Engineer: How does a small binder grip a surface where greasy and aromatic side chains lie among acids and small polar residues? That is the problem on this Hpt domain-containing protein from a Lachnospiraceae bacterium.

The target is MSDRLFRESDGIDEDTCLSMYDNSYDFYKLVLESFMNDMEKAVNGMKEHFAAEDAENYRIFVHGLKGVGGSAGATHLVEMATQSNALIKEGKWEEAAKFHEPIINELERLREIIPERIRSHTGQ

The starting minibinder is SIRARIERLEREAAEQGEDPEQYSFLLRMNPLSEDALERIARNLAEFGYPAQAVRVYQAILERREAAR

Predicted complex (target, then binder):
Amino acid sequence: MSDRLFRESDGIDEDTCLSMYDNSYDFYKLVLESFMNDMEKAVNGMKEHFAAEDAENYRIFVHGLKGVGGSAGATHLVEMATQSNALIKEGKWEEAAKFHEPIINELERLREIIPERIRSHTGQ
Amino acid sequence: SIRARIERLEREAAEQGEDPEQYSFLLRMNPLSEDALERIARNLAEFGYPAQAVRVYQAILERREAAR
């Protein structure tokens, strides 16, 4: 049993998040729970608009991941979402689309990890 | 004032294409003191999350209204 929520291998910047949230795990867990919902919506929206090659509506979901992912500490997700969003804004859909599978894979990885870490955290 | 900070942060959020309504879950009741919430709001703003900071400041205002 550990006081930390995440392991180093999880790829979540817990230290920065705790600095933002005044070392409150109660508050951070609220952020993470909301992030879980946002990730589910983003996966569905991205898949729909990717299949339609609807770059502008796709970009709306990818842009949202920057904010919600950043506030949750999902730094790798944010890096990819930032690059994809910027490429779409430049009209470079084919380059941006290459981030689709990696972003989906990262979202699905985090969806498996985050609930388990929350459930395992001390104070269950 | 907190209202002046909210107004400024709302402009910053709009520049980022962010809508504070996305973070309405931050208005939920929690056990944190007003001082802790103010620190969190300031930190969120400094880390570049103005939309989230707006919601935390709004939670402070709602607590003050409920205590009147």
């Amino acid at each position: 049993m550990s006081d930390r929520l995440f392991r180093e291998s999880d790829g979540i910047d817990e230290d920065t998040c705790l600095s933002m949230y005044d070392n409150s795990y109660d508050f951070y867990k609220l952020v993470l729970e909301s992030f879980m919902n946002d990730m589910e919506k983003a996966v569905n929206g991205m898949k729909e608009h990717f299949a339609a090659e609807d770059a502008e509506n796709y970009r709306i979901f990818v842009h949202g991941l920057k904010g919600v992912g950043g506030s949750a500490g999902a730094t790798h997700l944010v890096e990819m979402a930032t690059q994809s969003n910027a490429l779409i804004k430049e009209g470079k859909w084919e380059e941006a689309a290459k981030f689709h599978e990696p972003i989906i894979n990262e979202l699905e990885r985090l969806r498996e990890i985050i609930p388990e870490r929350i459930r395992s955290h001390t104070g269950q | 004032s907190i209202r002046a900070r909210i107004e400024r942060l709302e402009r910053e959020a709009a520049e980022q294409g962010e809508d504070p309504e996305q973070y309405s879950f931050l208005l939920r009741m929690n056990p944190l003191s007003e001082d802790a919430l103010e620190r969190i709001a300031r930190n969120l703003a400094e880390f570049g999350y103005p939309a989230q900071a707006v919601r935390v400041y709004q939670a402070i205002l709602e607590r003050r209204e409920a205590a009147r």

Analyst: It has to cover the nonpolar patches while leaving polar groups access to partners or water. All the structures here are computed, so every effect on binding is a prediction, not a measurement.

Engineer: Round one is E18S/L26D/Y49L. Binder E18 grazes target H63 and G67, and L26 rests on target F27. Y49 covers target M20 and G70, hydrogen bonding to the G70 backbone.

Analyst: Predicted affinity decreases. S18 only brushes H63, the aspartate leaves F27, and L49 keeps M20 but loses G70. Giving up nonpolar cover at two places probably contributes.

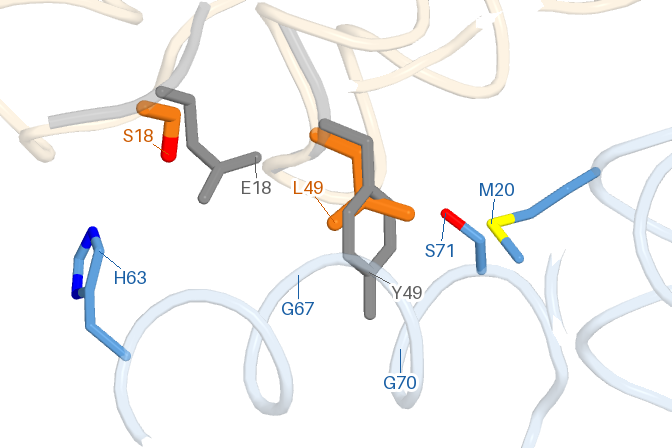
Y49L and E18S near target M20, H63, G67 and G70, with old side chains gray, new ones orange and target residues blue. Only one of the repeated predictions is pictured each time, with dashes for its possible hydrogen bonds; a bond that most other predictions lack is treated as absent in the text.

Engineer: What about Q16R/F25Y/R39K? Binder Q16 skims target H63, F25 lies on target L30, V31 and S34, and R39 forms a salt bridge with target D22.

Analyst: That is expected to hurt. R16 gains a backbone hydrogen bond to H63, but Y25 loses L30, and K39 touches D22 without bridging. Binder I40 loses D22 too. Lysine may lack the reach and geometry of arginine here.

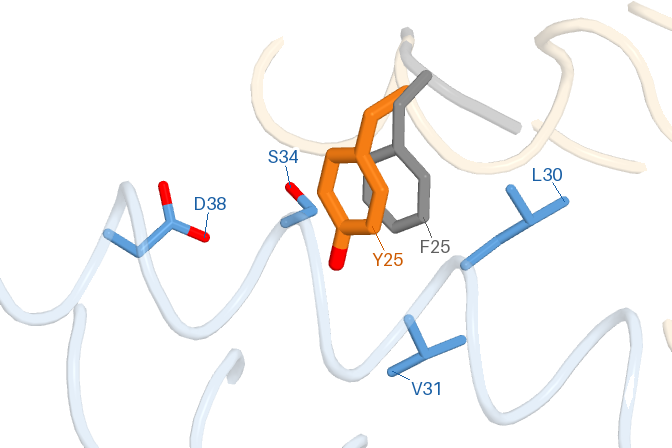
F25Y beside target L30, V31, S34 and D38.

Engineer: And L32E/L37Y/F47R? Binder L32 sits against target S24 and F27, L37 grazes F27, and F47 covers target T16 and M20.

Analyst: It scores far below the parent sequence. Neither E32 nor Y37 holds a steady contact, though binder M29 reaches F27. R47 keeps M20 and hydrogen bonds to target S19 but leaves T16, perhaps a poor trade for an aromatic ring.

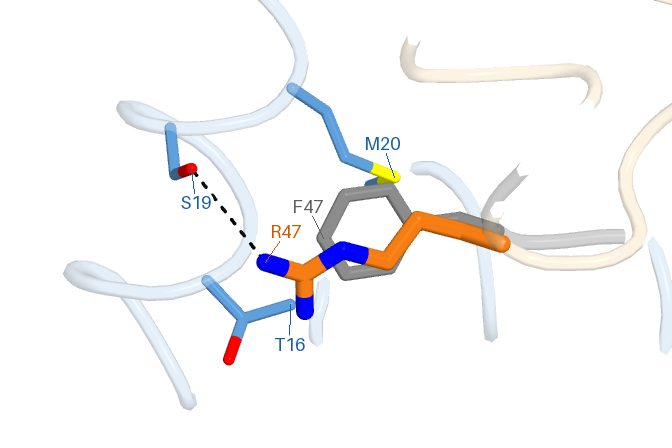
F47R beside target T16, S19 and M20.

Engineer: Round four is L32E/P50V/Q52L. Binder L32 is on target S24 and F27, P50 has no lasting contact, and Q52 skims target G67 and S71.

Analyst: Predicted affinity is about unchanged. E32 keeps F27 and hydrogen bonds to target S24, which may offset its nearness to the acidic target D26. V50 stays clear, L52 brushes target Y21 and S71, and binder L44 gains target M20. So L32E alone seems unlikely to explain the previous drop.

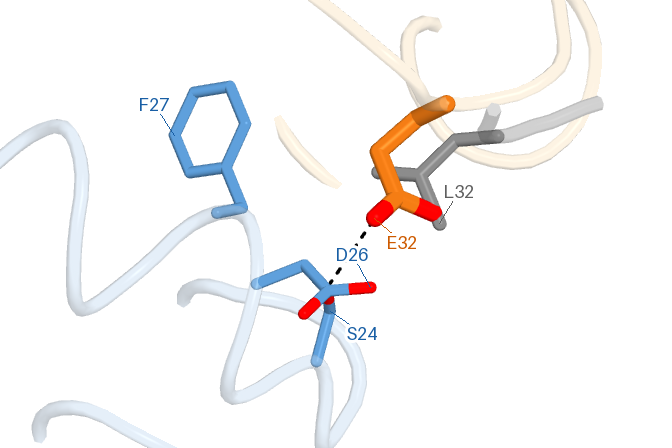
L32E beside target S24, D26 and F27.

Engineer: How does L26F/P31S/L32R fare? Binder L26 and L32 both lean on target F27, and P31 grazes target D26.

Analyst: It scores level with the parent sequence, which stays. F26 spreads over target Y21, F27 and V31, S31 makes no steady contact, and R32 swaps its packing for a salt bridge to target D22. Binder M29 settles on target F27 and L30. Gains and losses may cancel.

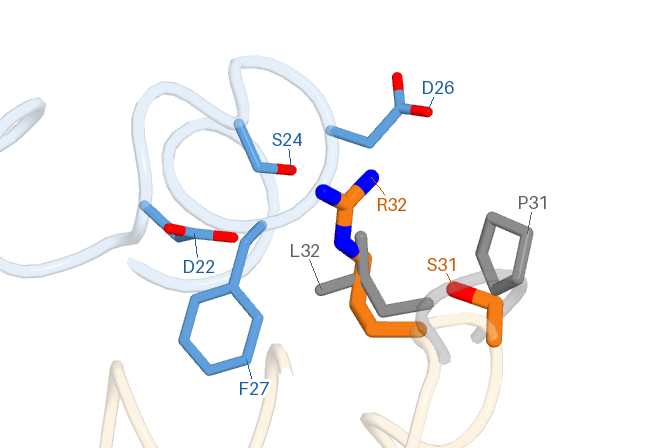
L32R and P31S near target D22, S24, D26 and F27.

Engineer: Round six is L32F/A36M/Q52L. Binder L32 meets target S24 and F27, while A36 hardly reaches target D22 and Q52 skims target G67 and S71.

Analyst: This is a better predicted binder and becomes the parent sequence. F32 lies across target D26, F27 and L30, and M36 reaches target D22 and S24. L52 stays marginal, and binder L44 gains target M20. The larger side chains at 32 and 36 plausibly bury more surface, though their shares can't be separated.

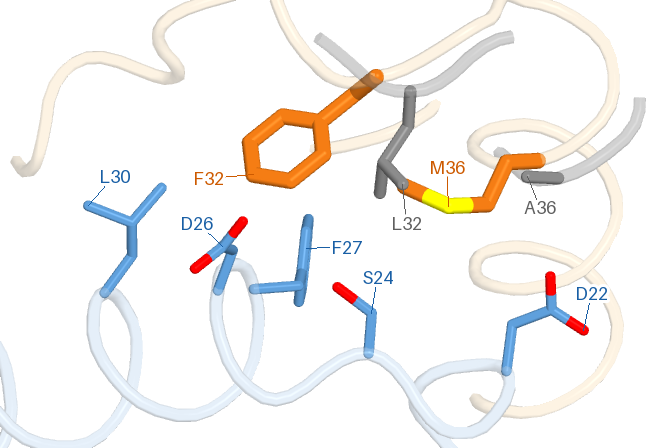
L32F and A36M near target D22, S24, D26, F27 and L30.

Engineer: What does Y23H/R39M/Y49E do? Binder Y23 rests on target V68, R39 pairs with target D22, and Y49 covers target M20 and G70.

Analyst: It is much less likely to bind, by the model. No reliable bound arrangement emerges, so the new contacts are unknown. Methionine cannot form the salt bridge, and glutamate seems ill suited to covering M20, but neither is tested alone.

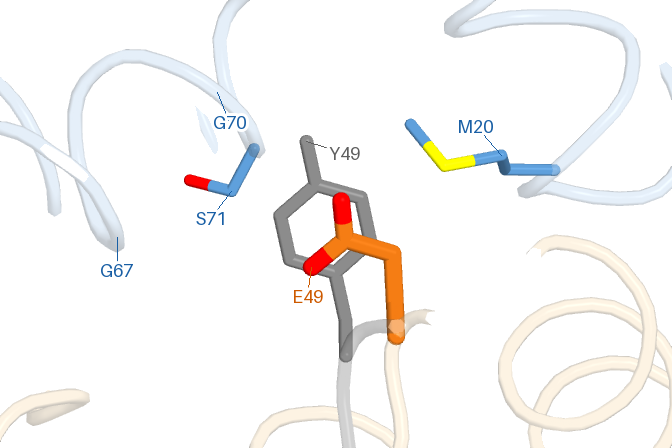
Y49E near target M20, G67, G70 and S71.

Engineer: Then E18K/L27I/N43H? Binder E18 grazes target H63 and G67, and L27 has no steady partner. N43 touches target M20 and hydrogen bonds to the target backbone at S19 and M20.

Analyst: Predicted affinity decreases sharply, and the binder's placement is uncertain. Backbone bonds demand precise geometry, which a histidine ring may not reproduce. The charge reversal at 18 could also matter.

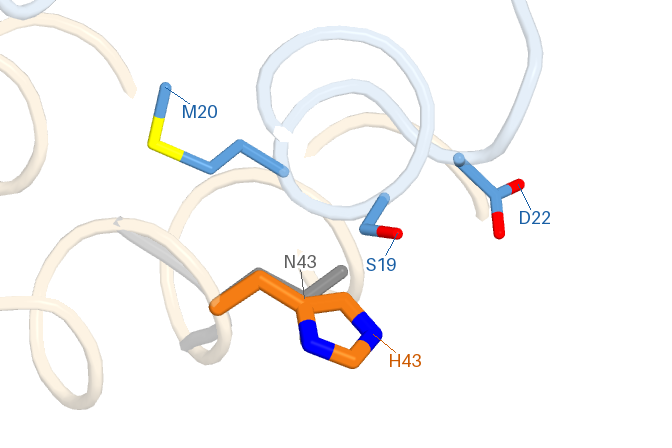
N43H, with the variant laid onto the parent sequence's pose, near target S19, M20 and D22.

Engineer: Round nine is F32E/R39K/F47R. Binder F32 covers target D26, F27 and L30, R39 bridges to target D22, and F47 lies on target T16, S19 and M20.

Analyst: It is a poorer predicted binder. E32 comes away from the target, K39 again lacks the bridge, and R47 hydrogen bonds to S19 but loses T16. Binder I40 leaves D22. Binder L26 picks up target L30 and V31, apparently too little to compensate.

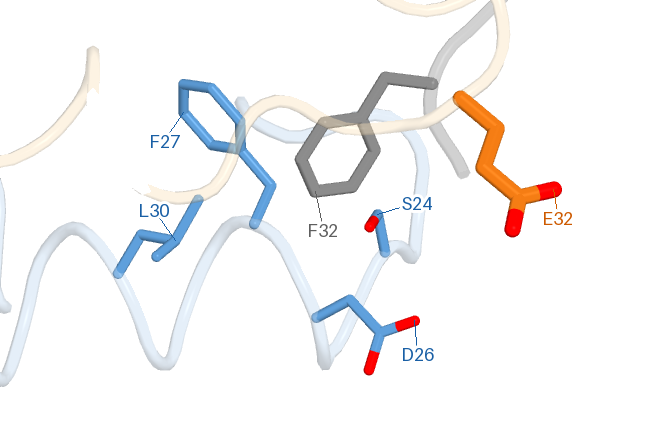
F32E near target S24, D26, F27 and L30.

Engineer: And E18D/Y23V/R28D? Binder E18 skims target H63 and G67, Y23 sits on target V68, and R28 brushes target L30.

Analyst: It scores above the parent sequence and replaces it. The shorter D18 nestles against H63 and hydrogen bonds to it, V23 has no steady contact, and D28 remains peripheral. Binder L27 now meets target L30 and V31, and the binder's L26 backbone bonds to target S34, while Y49 loses its bond to target G70. The loop seems to reseat, so the benefit may be partly indirect.

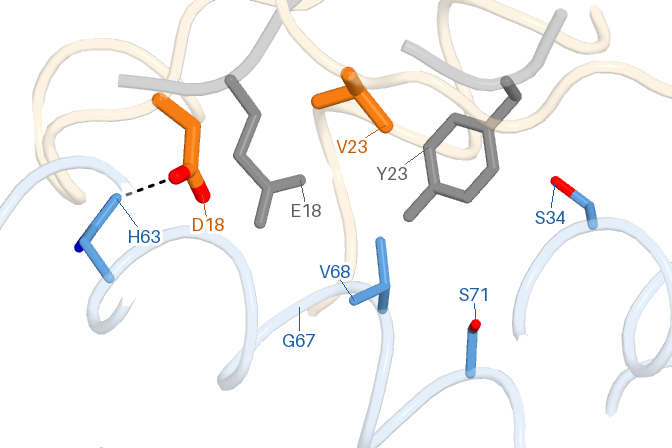
E18D and Y23V near target S34, H63, G67, V68 and S71.

Engineer: What happens with F25Y/L27R/F32L? Binder F25 touches target V31, L27 covers target F27, L30 and V31, and F32 spans target D26, F27 and L30.

Analyst: That is expected to hurt badly. Y25 merely grazes target S34, R27 finds no stable partner, and L32 retains only F27. Binder L26 shifts onto the patch but loses its S34 bond, and F47 loses target S19. Arginine is probably a poor substitute for leucine on so greasy a surface.

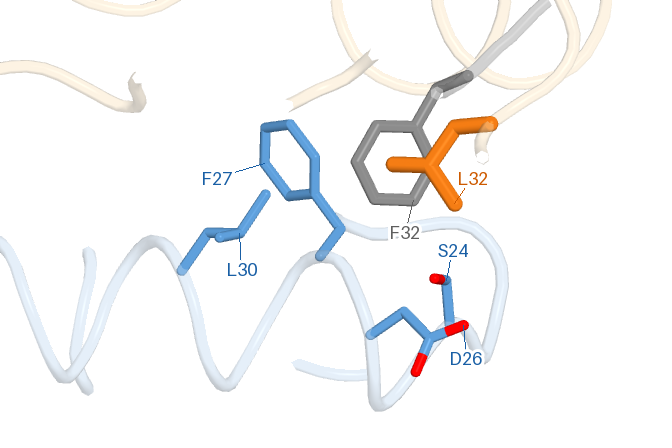
F32L near target S24, D26, F27 and L30.

Engineer: Round twelve is L26W/D28E/F32Y. The binder's L26 backbone bonds to target S34, D28 brushes target L30, and F32 covers target D26, F27 and L30.

Analyst: It scores well below the parent sequence. W26 rests on L30 without the S34 bond, E28 still only brushes L30, and Y32 loses D26. Tryptophan's bulk may displace the loop, though these modest contact changes don't fully explain the drop.

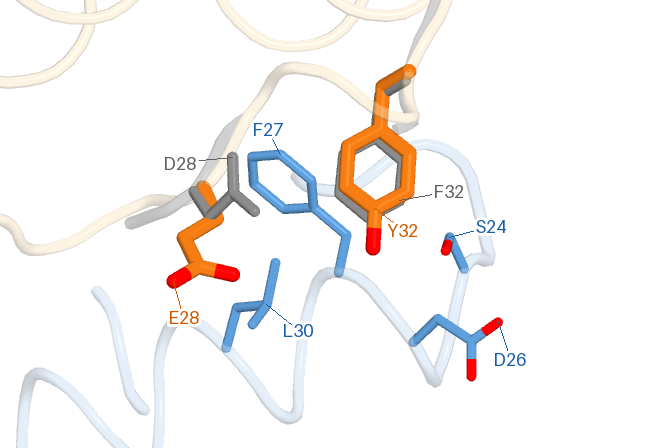
F32Y and D28E near target S24, D26, F27 and L30.

Engineer: How about D18E/F32E/F47A? Binder D18 hydrogen bonds to target H63, F32 spans target D26, F27 and L30, and F47 covers target T16, S19 and M20.

Analyst: It is a far poorer predicted binder. E18 loses the hydrogen bond, E32 sits near the like charge of D26, and A47 keeps only M20. Binder M36 gains target S24, but L27 leaves its patch entirely. Several anchors seem to weaken together.

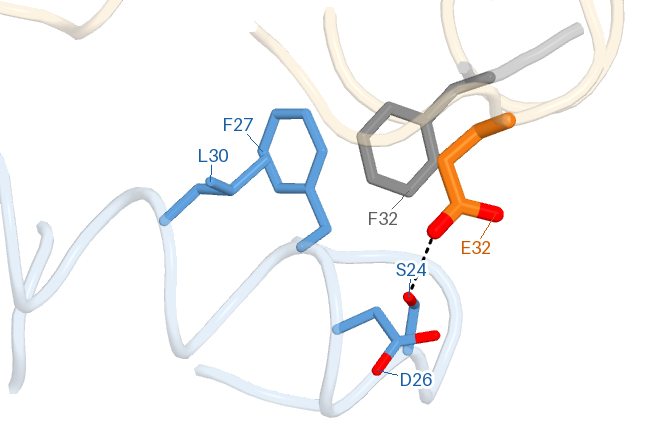
F32E near target S24, D26, F27 and L30.

Engineer: Round fourteen is L27I/M36H/Y49F. Binder L27 covers target F27, L30 and V31, M36 touches target D22, and Y49 lies over target M20, G67 and G70.

Analyst: Predicted affinity holds about steady, and the parent sequence stays. I27 covers the same patch, H36 only grazes D22, and F49 lies on target M20, G70 and S71. The hydroxyl at 49 and the methionine at 36 both look dispensable in this setting.

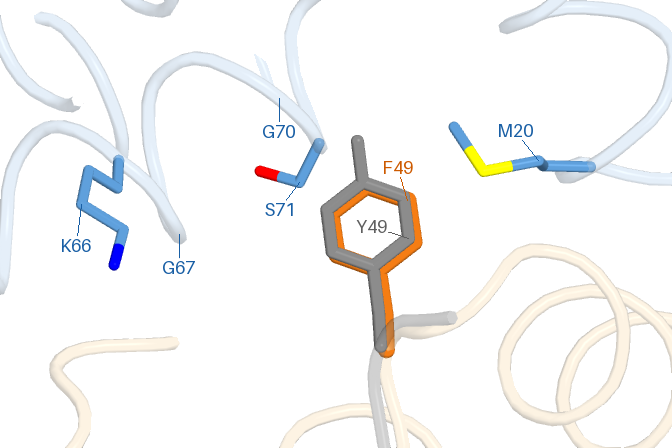
Y49F near target M20, K66, G67, G70 and S71.

Engineer: And S24T/F32E/Y49M? Binder S24 hydrogen bonds to target D38, F32 sits on target D26, F27 and L30, and Y49 covers target M20, G67 and G70.

Analyst: Predicted affinity decreases steeply. T24 loses D38, and E32 keeps F27 and bonds to target S24 but lies near D26. Binder L26 loses target S34, and L27 loses target L30 and V31. M49 touches the same residues as F49 does, so the loosened loop is the likelier cause.

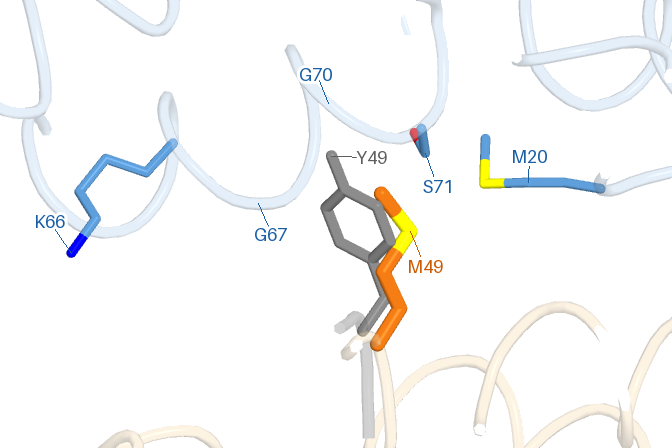
Y49M near target M20, K66, G67, G70 and S71.

Engineer: What of F25N/F32P/Y49R? Binder F25 rests on target V31, F32 on target D26, F27 and L30, and Y49 on target M20, G67 and G70.

Analyst: By the model, it is far less likely to bind, with no dependable pose. Losing these rings together presumably strips away much of the nonpolar cover, and proline may also constrain the loop.

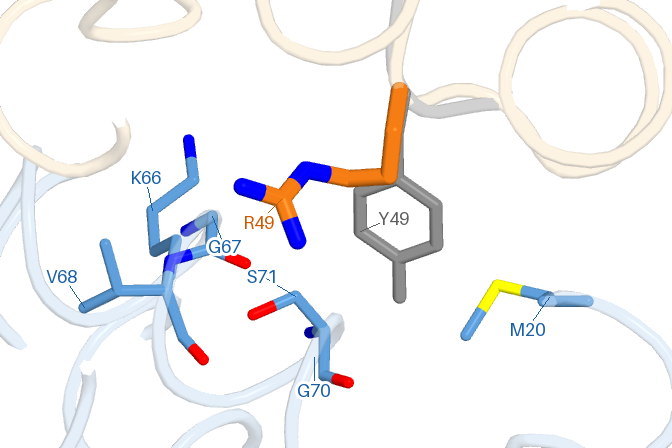
Y49R, with the variant laid onto the parent sequence's pose, near target M20, G67, G70 and S71.

Engineer: Round seventeen is L27A/L44I/L52F. Binder L27 covers target F27, L30 and V31, L44 meets target Y21, and L52 skims target G67 and S71.

Analyst: That is expected to hurt greatly, and the model cannot place the binder with confidence. Alanine is probably too short for the patch, while branching at 44 or bulk at 52 could disturb the binder's helices.

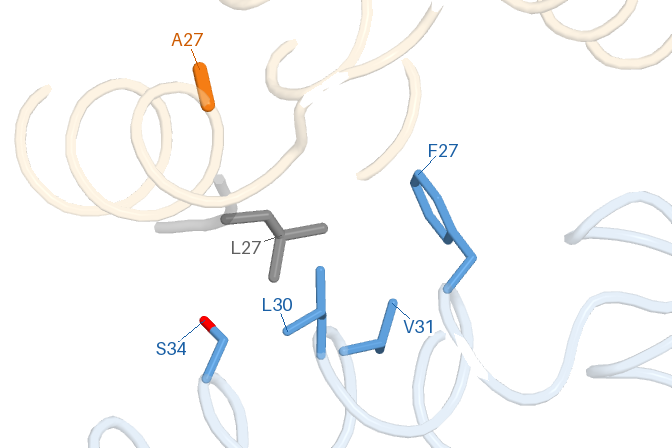
L27A, with the variant laid onto the parent sequence's pose, near target F27, L30, V31 and S34.

Engineer: Which design comes out best overall?

Analyst: The one from round ten, carrying L32F/A36M/Q52L and E18D/Y23V/R28D. It is a better predicted binder than the start, with a confidently modelled interface.

Its sequence is SIRARIERLEREAAEQGDDPEQVSFLLDMNPFSEDMLERIARNLAEFGYPALAVRVYQAILERREAAR

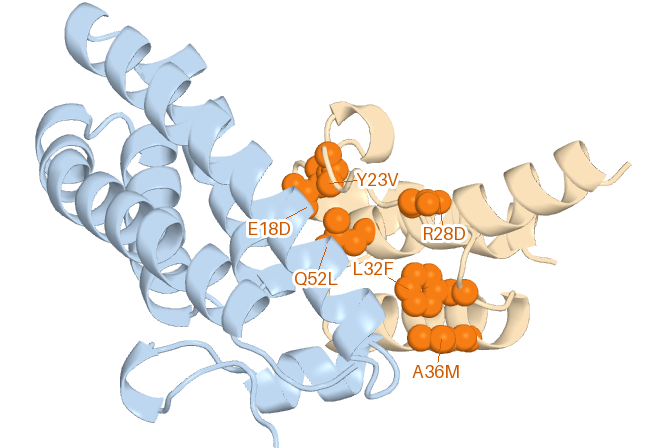
The whole final complex, with the target pale blue, the binder pale orange and side chains that differ from the start as orange spheres.

Engineer: What does this target want from a binder?

Analyst: The predictions favor nonpolar cover on two patches. Target F27, L30 and V31 take phenylalanines at binder 25 and 32, with leucine or isoleucine at 27. Target M20 and Y21 take binder I40, L44, F47 and a tyrosine or phenylalanine at 49. Around them, the favored polar links are binder R39 to target D22, N43 to the target backbone at S19 and M20, D18 to target H63, binder S24 to target D38, and the binder's L26 backbone to target S34.

Once the loop is seated, the predictions argue against charged or small residues at binder 27, 32, 47 and 49, against replacing R39, and against edits that pull the loop off its patch. Since edits always come in groups, each of these preferences remains an inference.